# Mutating a nanobody against a DUF6950 family protein

The surface covered by this nanobody was a largely nonpolar patch formed by the target's N-terminal helix, the end of a second helix and the C-terminal residue. The target was a DUF6950 family protein from the Rhizobium/Agrobacterium group, possibly a single domain of it. Nothing was measured: every structure and outcome here came from a prediction model.

Target: MMCIEGALRAYVEAAEKQPVVWGESDCSAWAAKWVGAFHGRKLSVPHWRSQVEARQLIAEAGSLAALWTKVLSEYGLQQRYGAPEAGDVGIIETQVAGQVGVIFIHDALVVWRGEPAGARFLRPHPKAIVKVWALI

Starting nanobody: QVQLVESGGGLVQAGGSLRLSCTASGRTSSIVLMAWFRQAPGKEREFLATVFFATGITYYMDSVKGRFTISRDKGKNTVYLQMDSLKPEDTAVYYCTALARDSSATSYWGQGTQVTVSS

Structure prediction before any mutation:
Amino acid sequence: MMCIEGALRAYVEAAEKQPVVWGESDCSAWAAKWVGAFHGRKLSVPHWRSQVEARQLIAEAGSLAALWTKVLSEYGLQQRYGAPEAGDVGIIETQVAGQVGVIFIHDALVVWRGEPAGARFLRPHPKAIVKVWALI
Amino acid sequence: QVQLVESGGGLVQAGGSLRLSCTASGRTSSIVLMAWFRQAPGKEREFLATVFFATGITYYMDSVKGRFTISRDKGKNTVYLQMDSLKPEDTAVYYCTALARDSSATSYWGQGTQVTVSS
Repeated sequence: MMCIEGALRAYVEAAEKQPVVWGESDCSAWAAKWVGAFHGRKLSVPHWRSQVEARQLIAEAGSLAALWTKVLSEYGLQQRYGAPEAGDVGIIETQVAGQVGVIFIHDALVVWRGEPAGARFLRPHPKAIVKVWALI
Repeated sequence: QVQLVESGGGLVQAGGSLRLSCTASGRTSSIVLMAWFRQAPGKEREFLATVFFATGITYYMDSVKGRFTISRDKGKNTVYLQMDSLKPEDTAVYYCTALARDSSATSYWGQGTQVTVSS
């Protein structure tokens, strides 16, 4: 097991017993905190306190992927075009929820925060992967 | 480019405590996080806890949360694992590891230190 995979597992376990709170531990906020913890500095993200506010920010950007692109490019992360690596963050397309922000684990497994609580796991079809940013 | 040396292992009775240390040398400014793993005989290597070196933020696996405490001394490039309420099932070789910020995200490993918990 690689060192980063262990740190990510512990990060996920810390979240599994906690409620999802919009603006603090939703899928985008949770991924942003992971990136910030890894690099030792916070991301500059817009503030939101509810699903309604989040949808408005997404609509203003055009999509969740567009919003993440703006934030992460300003932060200095590079897009990854090859296979995702453990700890990378990205956007996947889902049938039910549309675009969702995720953290990549291994073997194409992803994790994210969705209501009501805990963490959600999925192996998305490769075509469902919209964008990936390299953690390192 | 980073060398890790563990110390503090040994024999202890169940219910006892030990403090492991791991000191990094070499290109230590590239270290992002340090972590502890262990490997019991016949078992796979198990991740225990990590500390992000710049911030001191820590994360633990549930199996050791509340009993083990990871901490760091940034000035000494050292990470510690305080192990309390030790059980015979904690018997293992304990490994220190560091993740370095470079183009390959290189993981460095110590040689390990034996911890034996007797009943």

Numbering runs sequentially along each chain rather than following an antibody scheme. Each design was built on, and compared with, the best one so far, called the incumbent. All mutations were in the binder.

## Threonine in place of Leu33

This CDR1 mutation was computed to be highly unfavorable. Leu33 had rested against target Cys3, and with threonine the model could not place the nanobody reliably. A shorter, more polar side chain probably covered the cysteine poorly.

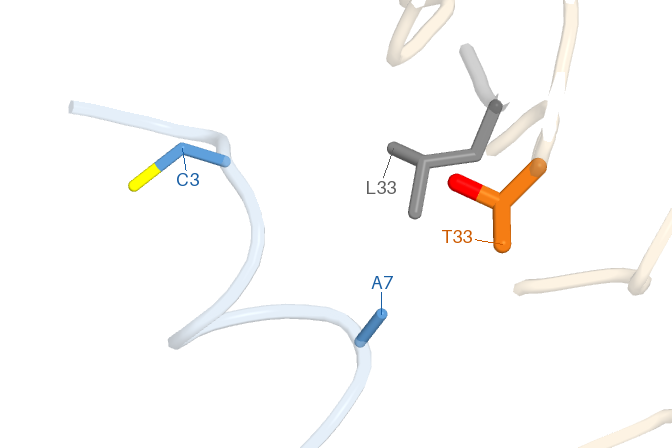
Threonine in place of Leu33 near target Cys3 and Ala7, with the old side chain gray, the new one orange and target residues blue. The close-ups each come from a single predicted structure, whose polar contacts are dashed; the text goes by what most predictions agree on, which may be fewer bonds.

## Leucine in place of Tyr59

With leucine at this CDR2 position, the nanobody was predicted to bind much more tightly. Tyrosine had lain across target Ala10, Tyr11 and Ala14, whereas leucine met Ala7 and Tyr11.

Elsewhere, binder Thr55 gained a hydrogen bond to the backbone of target Ala37, and Leu33 took over from Leu99 in touching target Phe38. The smaller side chain may have let CDR2 settle closer. This design became the incumbent.

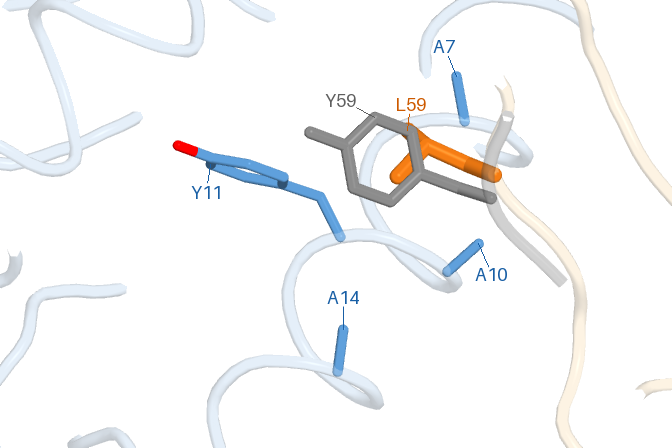
Leucine in place of Tyr59, with target Ala7, Ala10, Tyr11 and Ala14.

## Glutamate in place of Phe52, serine in place of Thr55

This CDR2 pair was far inferior by the score and gave no trustworthy complex. Phe52 had covered target Ala37 and Phe38, while Thr55 had touched Ala37 and Gly40. Putting a charge against nonpolar residues was the likelier problem, though the pair did not separate the two effects.

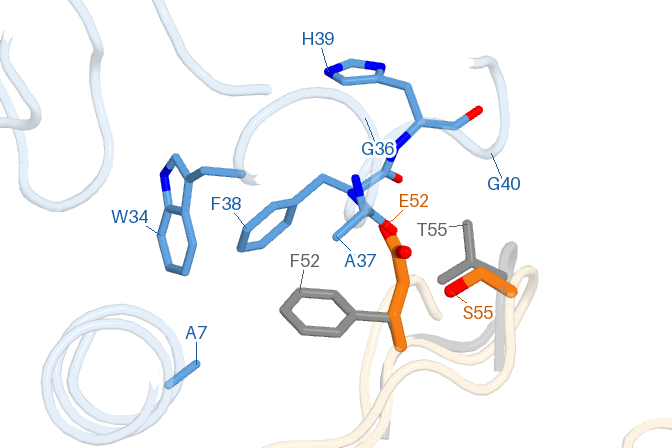
Glutamate in place of Phe52 and serine in place of Thr55, laid onto the earlier pose near target Ala37, Phe38 and Gly40.

## Isoleucine in place of both Leu33 and Phe52

Predicted binding was much weaker. Ile33 kept target Cys3 and Phe38 and added Ile4, but Ile52 held only Phe38, giving up Ala37. Staying hydrophobic was not enough, perhaps because isoleucine branches near the backbone and lacks the ring's broad face.

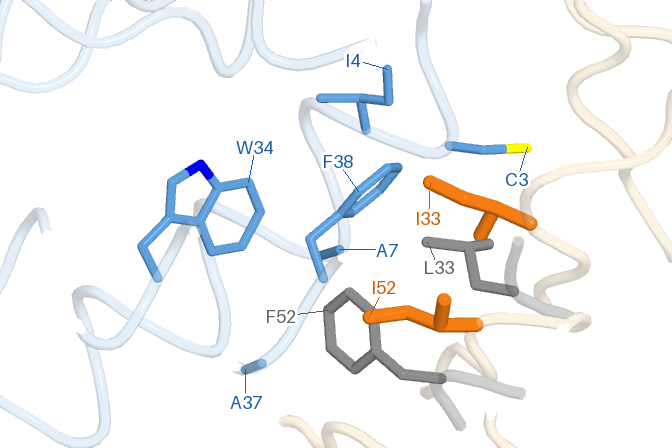
Isoleucine in place of Leu33 and Phe52, with target Cys3, Ile4, Ala37 and Phe38.

## Aspartate in place of Ser107

This CDR3 mutation was computed to be favorable. Serine had hydrogen-bonded to the backbone of target Met1. Aspartate instead bonded to the backbone of Met2 and Cys3 and lay against Met1 and Cys3. Binder Ala54 also reached target His39, and Leu99 reached Cys3.

Backbone NH groups at the start of a helix lack their usual partners, so a carboxylate plausibly suited this spot. Asp107 joined Leu59 in the incumbent.

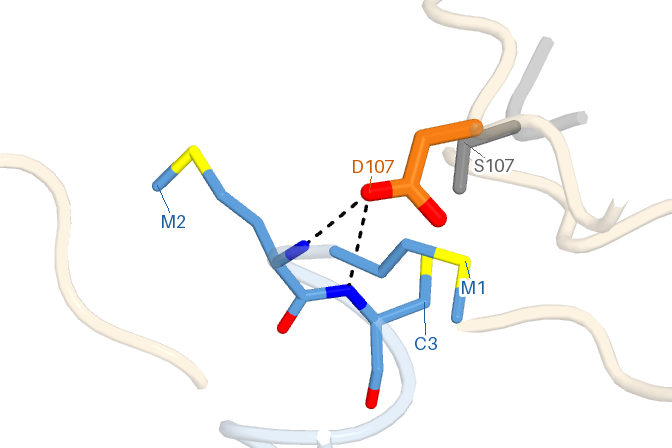
Aspartate in place of Ser107, with target Met1, Met2 and Cys3.

## Isoleucine in place of Thr50

The design was far inferior by the score. Thr50, in CDR2, had sat against target Ala7, and the isoleucine version could not be docked with confidence. There may have been little spare room against the helix.

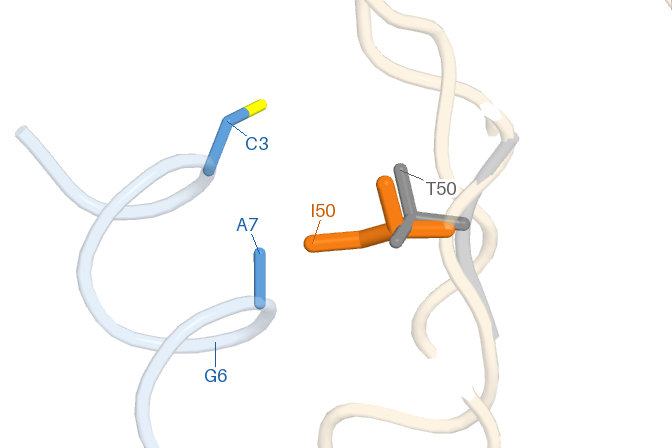
Isoleucine in place of Thr50, laid onto the earlier pose near target Cys3, Gly6 and Ala7.

## Tyrosine in place of Phe52

One added hydroxyl was predicted to make binding much weaker. The ring still met target Ala37 and Phe38, but binder Thr55 lost its hydrogen bond and packing with Ala37, and Ala54 left target His39. Accommodating the hydroxyl may have displaced the neighboring part of CDR2.

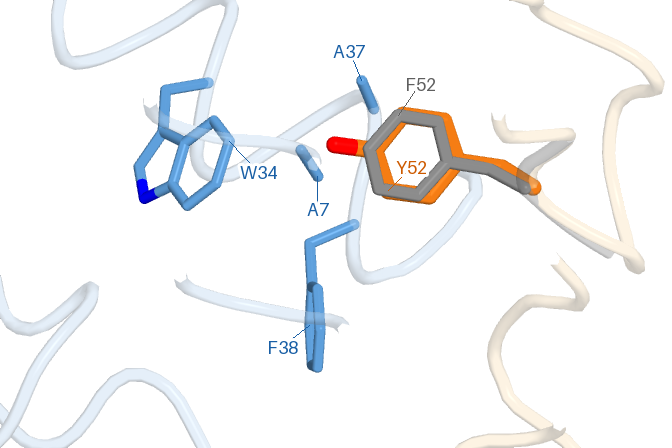
Tyrosine in place of Phe52, with target Trp34, Ala37 and Phe38.

## Phenylalanine in place of Ala54

This mutation was computed to be roughly neutral. The CDR2 residue traded target His39 for Gly40, and the hydrogen bond from binder Thr55 disappeared. The extra bulk brought no net benefit, so Ala54 stayed.

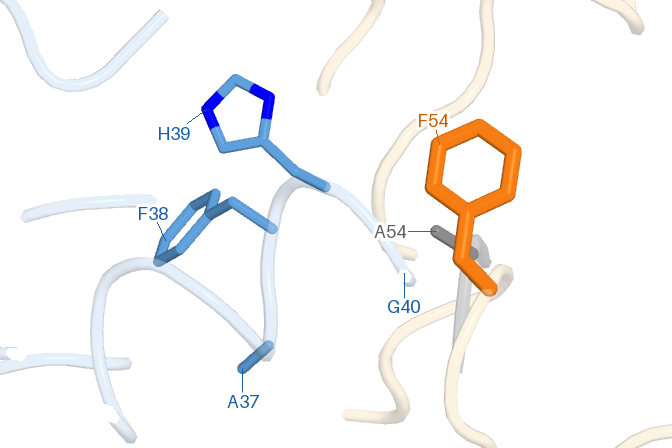
Phenylalanine in place of Ala54, with target His39 and Gly40.

## Glycine in place of Arg101

Removing this CDR3 side chain was computed to be unfavorable. Arginine had leaned on target Ile136, which glycine only grazed. Binder Ala105 also lost Ile136, and Asp107 lost its bond to target Cys3, suggesting that a more flexible loop held both ends of the target less well.

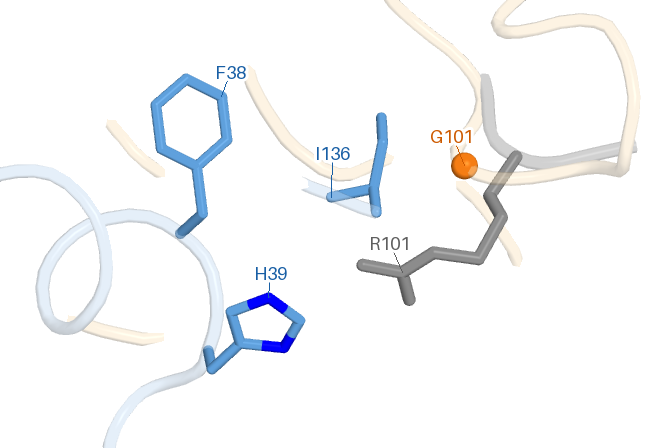
Glycine in place of Arg101, with target Phe38, His39 and Ile136.

## Methionine in place of Leu99

The nanobody was predicted to bind more weakly. Leucine, in CDR3, had touched target Cys3 and Ile4; methionine kept Ile4 but exchanged Cys3 for Phe38. Binder Ala54 and Thr55 lost their contacts with target His39 and Ala37, so the longer chain may have shifted the fit.

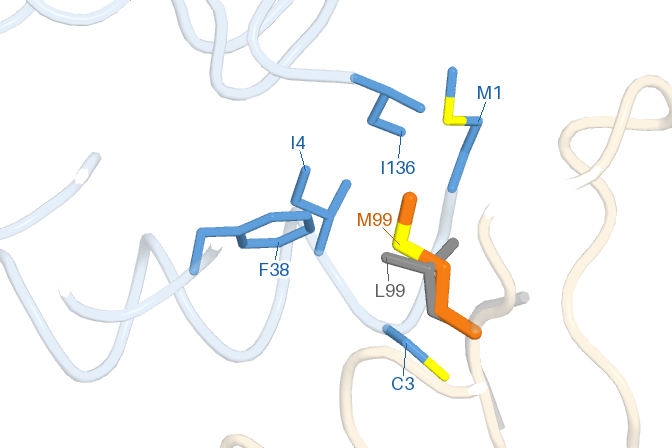
Methionine in place of Leu99, with target Cys3, Ile4 and Phe38.

## Methionine in place of Thr50, tyrosine in place of Arg101

Together these were computed to be strongly unfavorable. Both positions kept their target partners, Ala7 and Ile136 respectively, but binder Leu33 lost target Phe38, framework Phe37 lost Cys3, and Ala54 lost His39. Crowding at position 50 would agree with the isoleucine result, although tyrosine could have contributed.

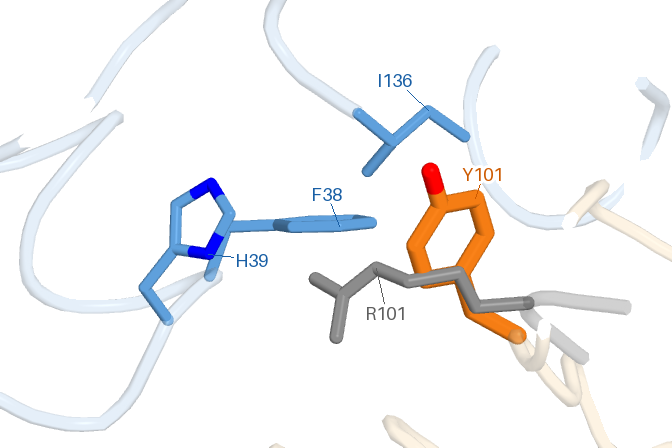
Tyrosine in place of Arg101, with target Phe38, His39 and Ile136.

## Tyrosine in place of Asp107

By the score, this design was about level with the incumbent. Tyrosine gave up the backbone hydrogen bonds and spread over target Met2, Cys3 and Ile4, while other contacts shifted in both directions. Packing apparently compensated for the lost bonds, so a negative charge was not essential. Asp107 was retained.

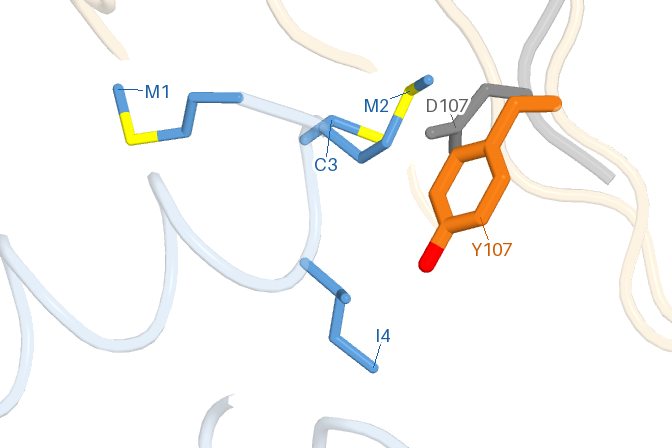
Tyrosine in place of Asp107, with target Met1, Met2, Cys3 and Ile4.

## Lysine in place of Leu59, asparagine in place of Asp107

Much weaker binding was predicted for this pair. Lysine moved from target Ala7 to Ala10 while keeping Tyr11, and asparagine retained only the bond to the Cys3 backbone. Binder Thr55 also lost target Ala37. Either a charge on the nonpolar helix face or a poorer grip on the N-terminus could have been responsible.

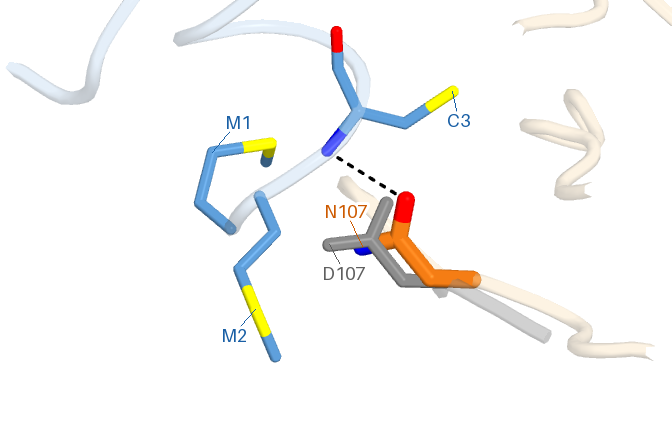
Asparagine in place of Asp107, with target Met1, Met2 and Cys3.

## Isoleucine in place of Leu99, serine in place of Asp107

This combination was inferior by the score. Isoleucine preserved the contacts with target Cys3 and Ile4, but serine merely brushed Met2, without aspartate's hydrogen bonds. Binder Arg101 gained a bond to target His39. The loss fitted the earlier preference for aspartate over serine, leaving isoleucine's share unclear.

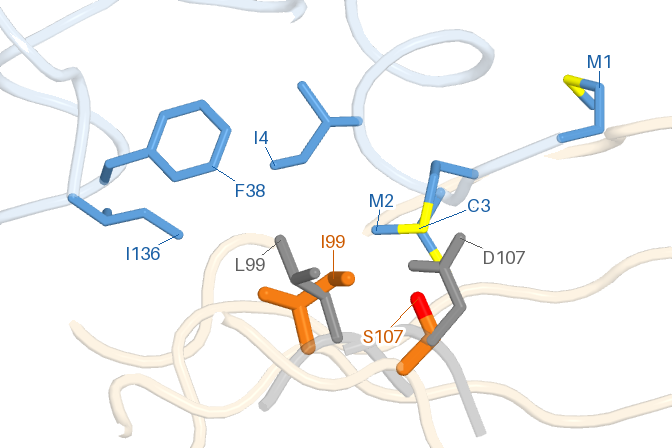
Isoleucine in place of Leu99 and serine in place of Asp107, with target Met1, Met2, Cys3 and Ile4.

## Valine in place of Leu99, glutamine in place of Arg101

These mutations were computed to be unfavorable. Valine still met target Cys3 and Ile4, and glutamine still met Ile136. Only binder Ala54's contact with target His39 disappeared, as it had in neutral designs too, so the contacts did not explain the result.

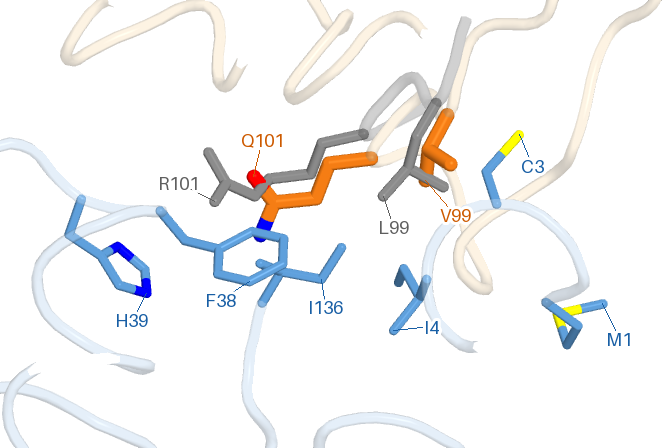
Valine in place of Leu99 and glutamine in place of Arg101, with target Cys3, Ile4 and Ile136.

## Leucine in place of Phe52, tyrosine in place of Leu59

The design was predicted to bind far more weakly. Leu52 kept target Ala37 and Phe38, but Tyr59 touched only Tyr11, and framework Asp62 lost its salt bridge to target Lys17. Because tyrosine had already fared worse at position 59, the cost of Leu52 could not be judged separately.

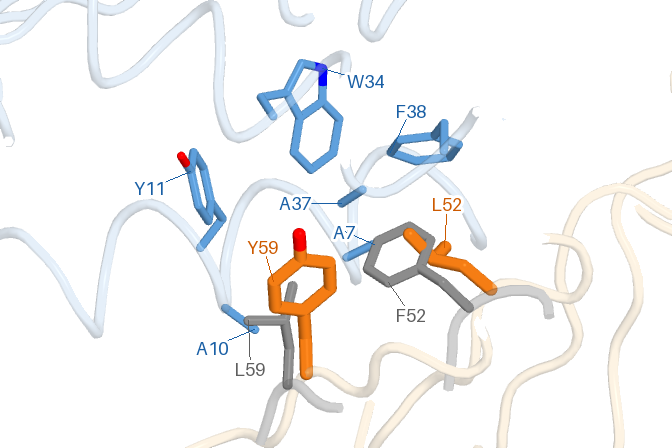
Leucine in place of Phe52 and tyrosine in place of Leu59, with target Ala7, Tyr11, Ala37 and Phe38.

## Leucine in place of Val32, serine in place of Thr55

This pair was superior by the score. Leu32, in CDR1, stayed on target Phe38, and Ser55 kept the hydrogen bond and packing with Ala37 while releasing Gly40.

Binder Phe52 now also reached target Ala7 and Trp34, and Arg101 bonded to the backbone of Ile136, although Leu33 lost Phe38 and Leu99 lost Cys3. The ring may have seated more deeply, but neither mutation could be credited alone. Both entered the incumbent.

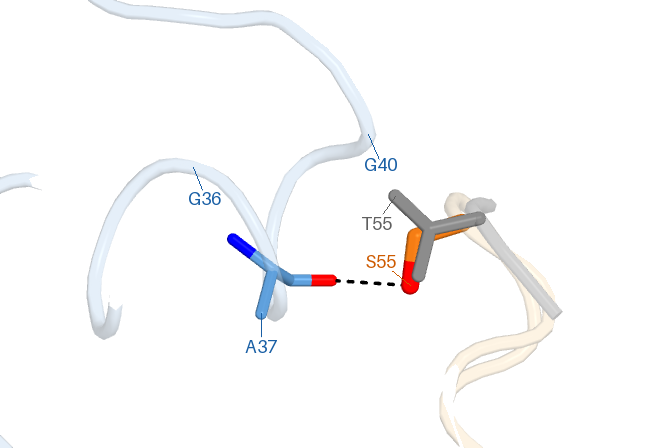
Serine in place of Thr55, with target Gly36, Ala37 and Gly40.

## Isoleucine in place of Ala105

Predicted binding was essentially unchanged. Like alanine, isoleucine at this CDR3 position touched target Met1 and Ile136. The larger side chain found no new partner, and Ala105 was kept.

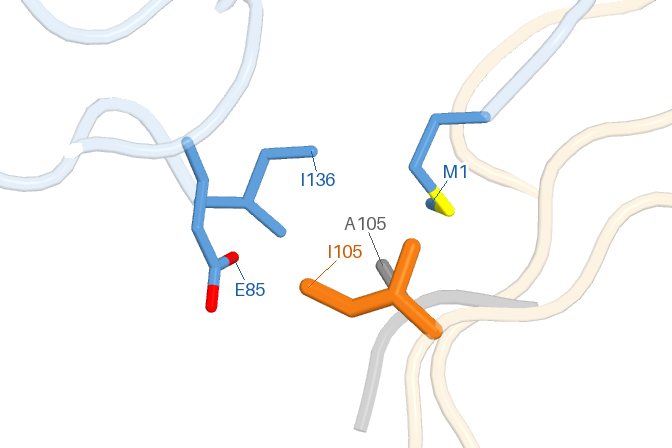
Isoleucine in place of Ala105, with target Met1, Glu85 and Ile136.

## What the predictions favored

The best design carried Leu32, Ser55, Leu59 and Asp107. It was far superior to the start by the score, with a confidently modelled interface.

Final nanobody: QVQLVESGGGLVQAGGSLRLSCTASGRTSSILLMAWFRQAPGKEREFLATVFFASGITLYMDSVKGRFTISRDKGKNTVYLQMDSLKPEDTAVYYCTALARDSSATDYWGQGTQVTVSS

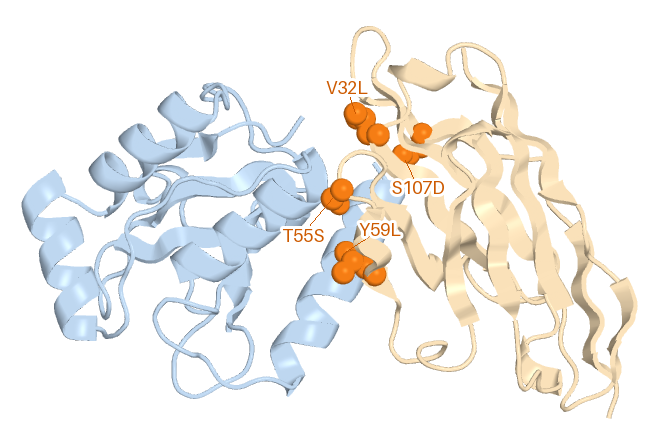
The final complex, with the target pale blue, the binder pale orange and side chains that differ from the start as orange spheres.

The predictions favored closely fitting nonpolar side chains at the center: binder Phe52 against target Ala7, Trp34, Ala37 and Phe38, Leu59 against Ala7 and Tyr11, Leu33 on Cys3, and Leu32 on Phe38. Compact Thr50 suited target Ala7, and no design that replaced binder Leu99 matched its incumbent.

Around that core, they favored polar groups that met target backbone: binder Ser55 at Ala37, Arg101 at Ile136, and Asp107 at Met2 and Cys3, where tyrosine packing served about equally well. Framework Phe37, Phe47, Met61 and Asp62 also lined the target's N-terminal helix but were never varied.

Extra bulk at binder positions 54 and 105 earned nothing. The predictions argued against larger residues at 50, threonine at 33, tyrosine at 52 or 59, glycine at 101 and, less certainly because they were tested only in pairs, charges at 52 or 59.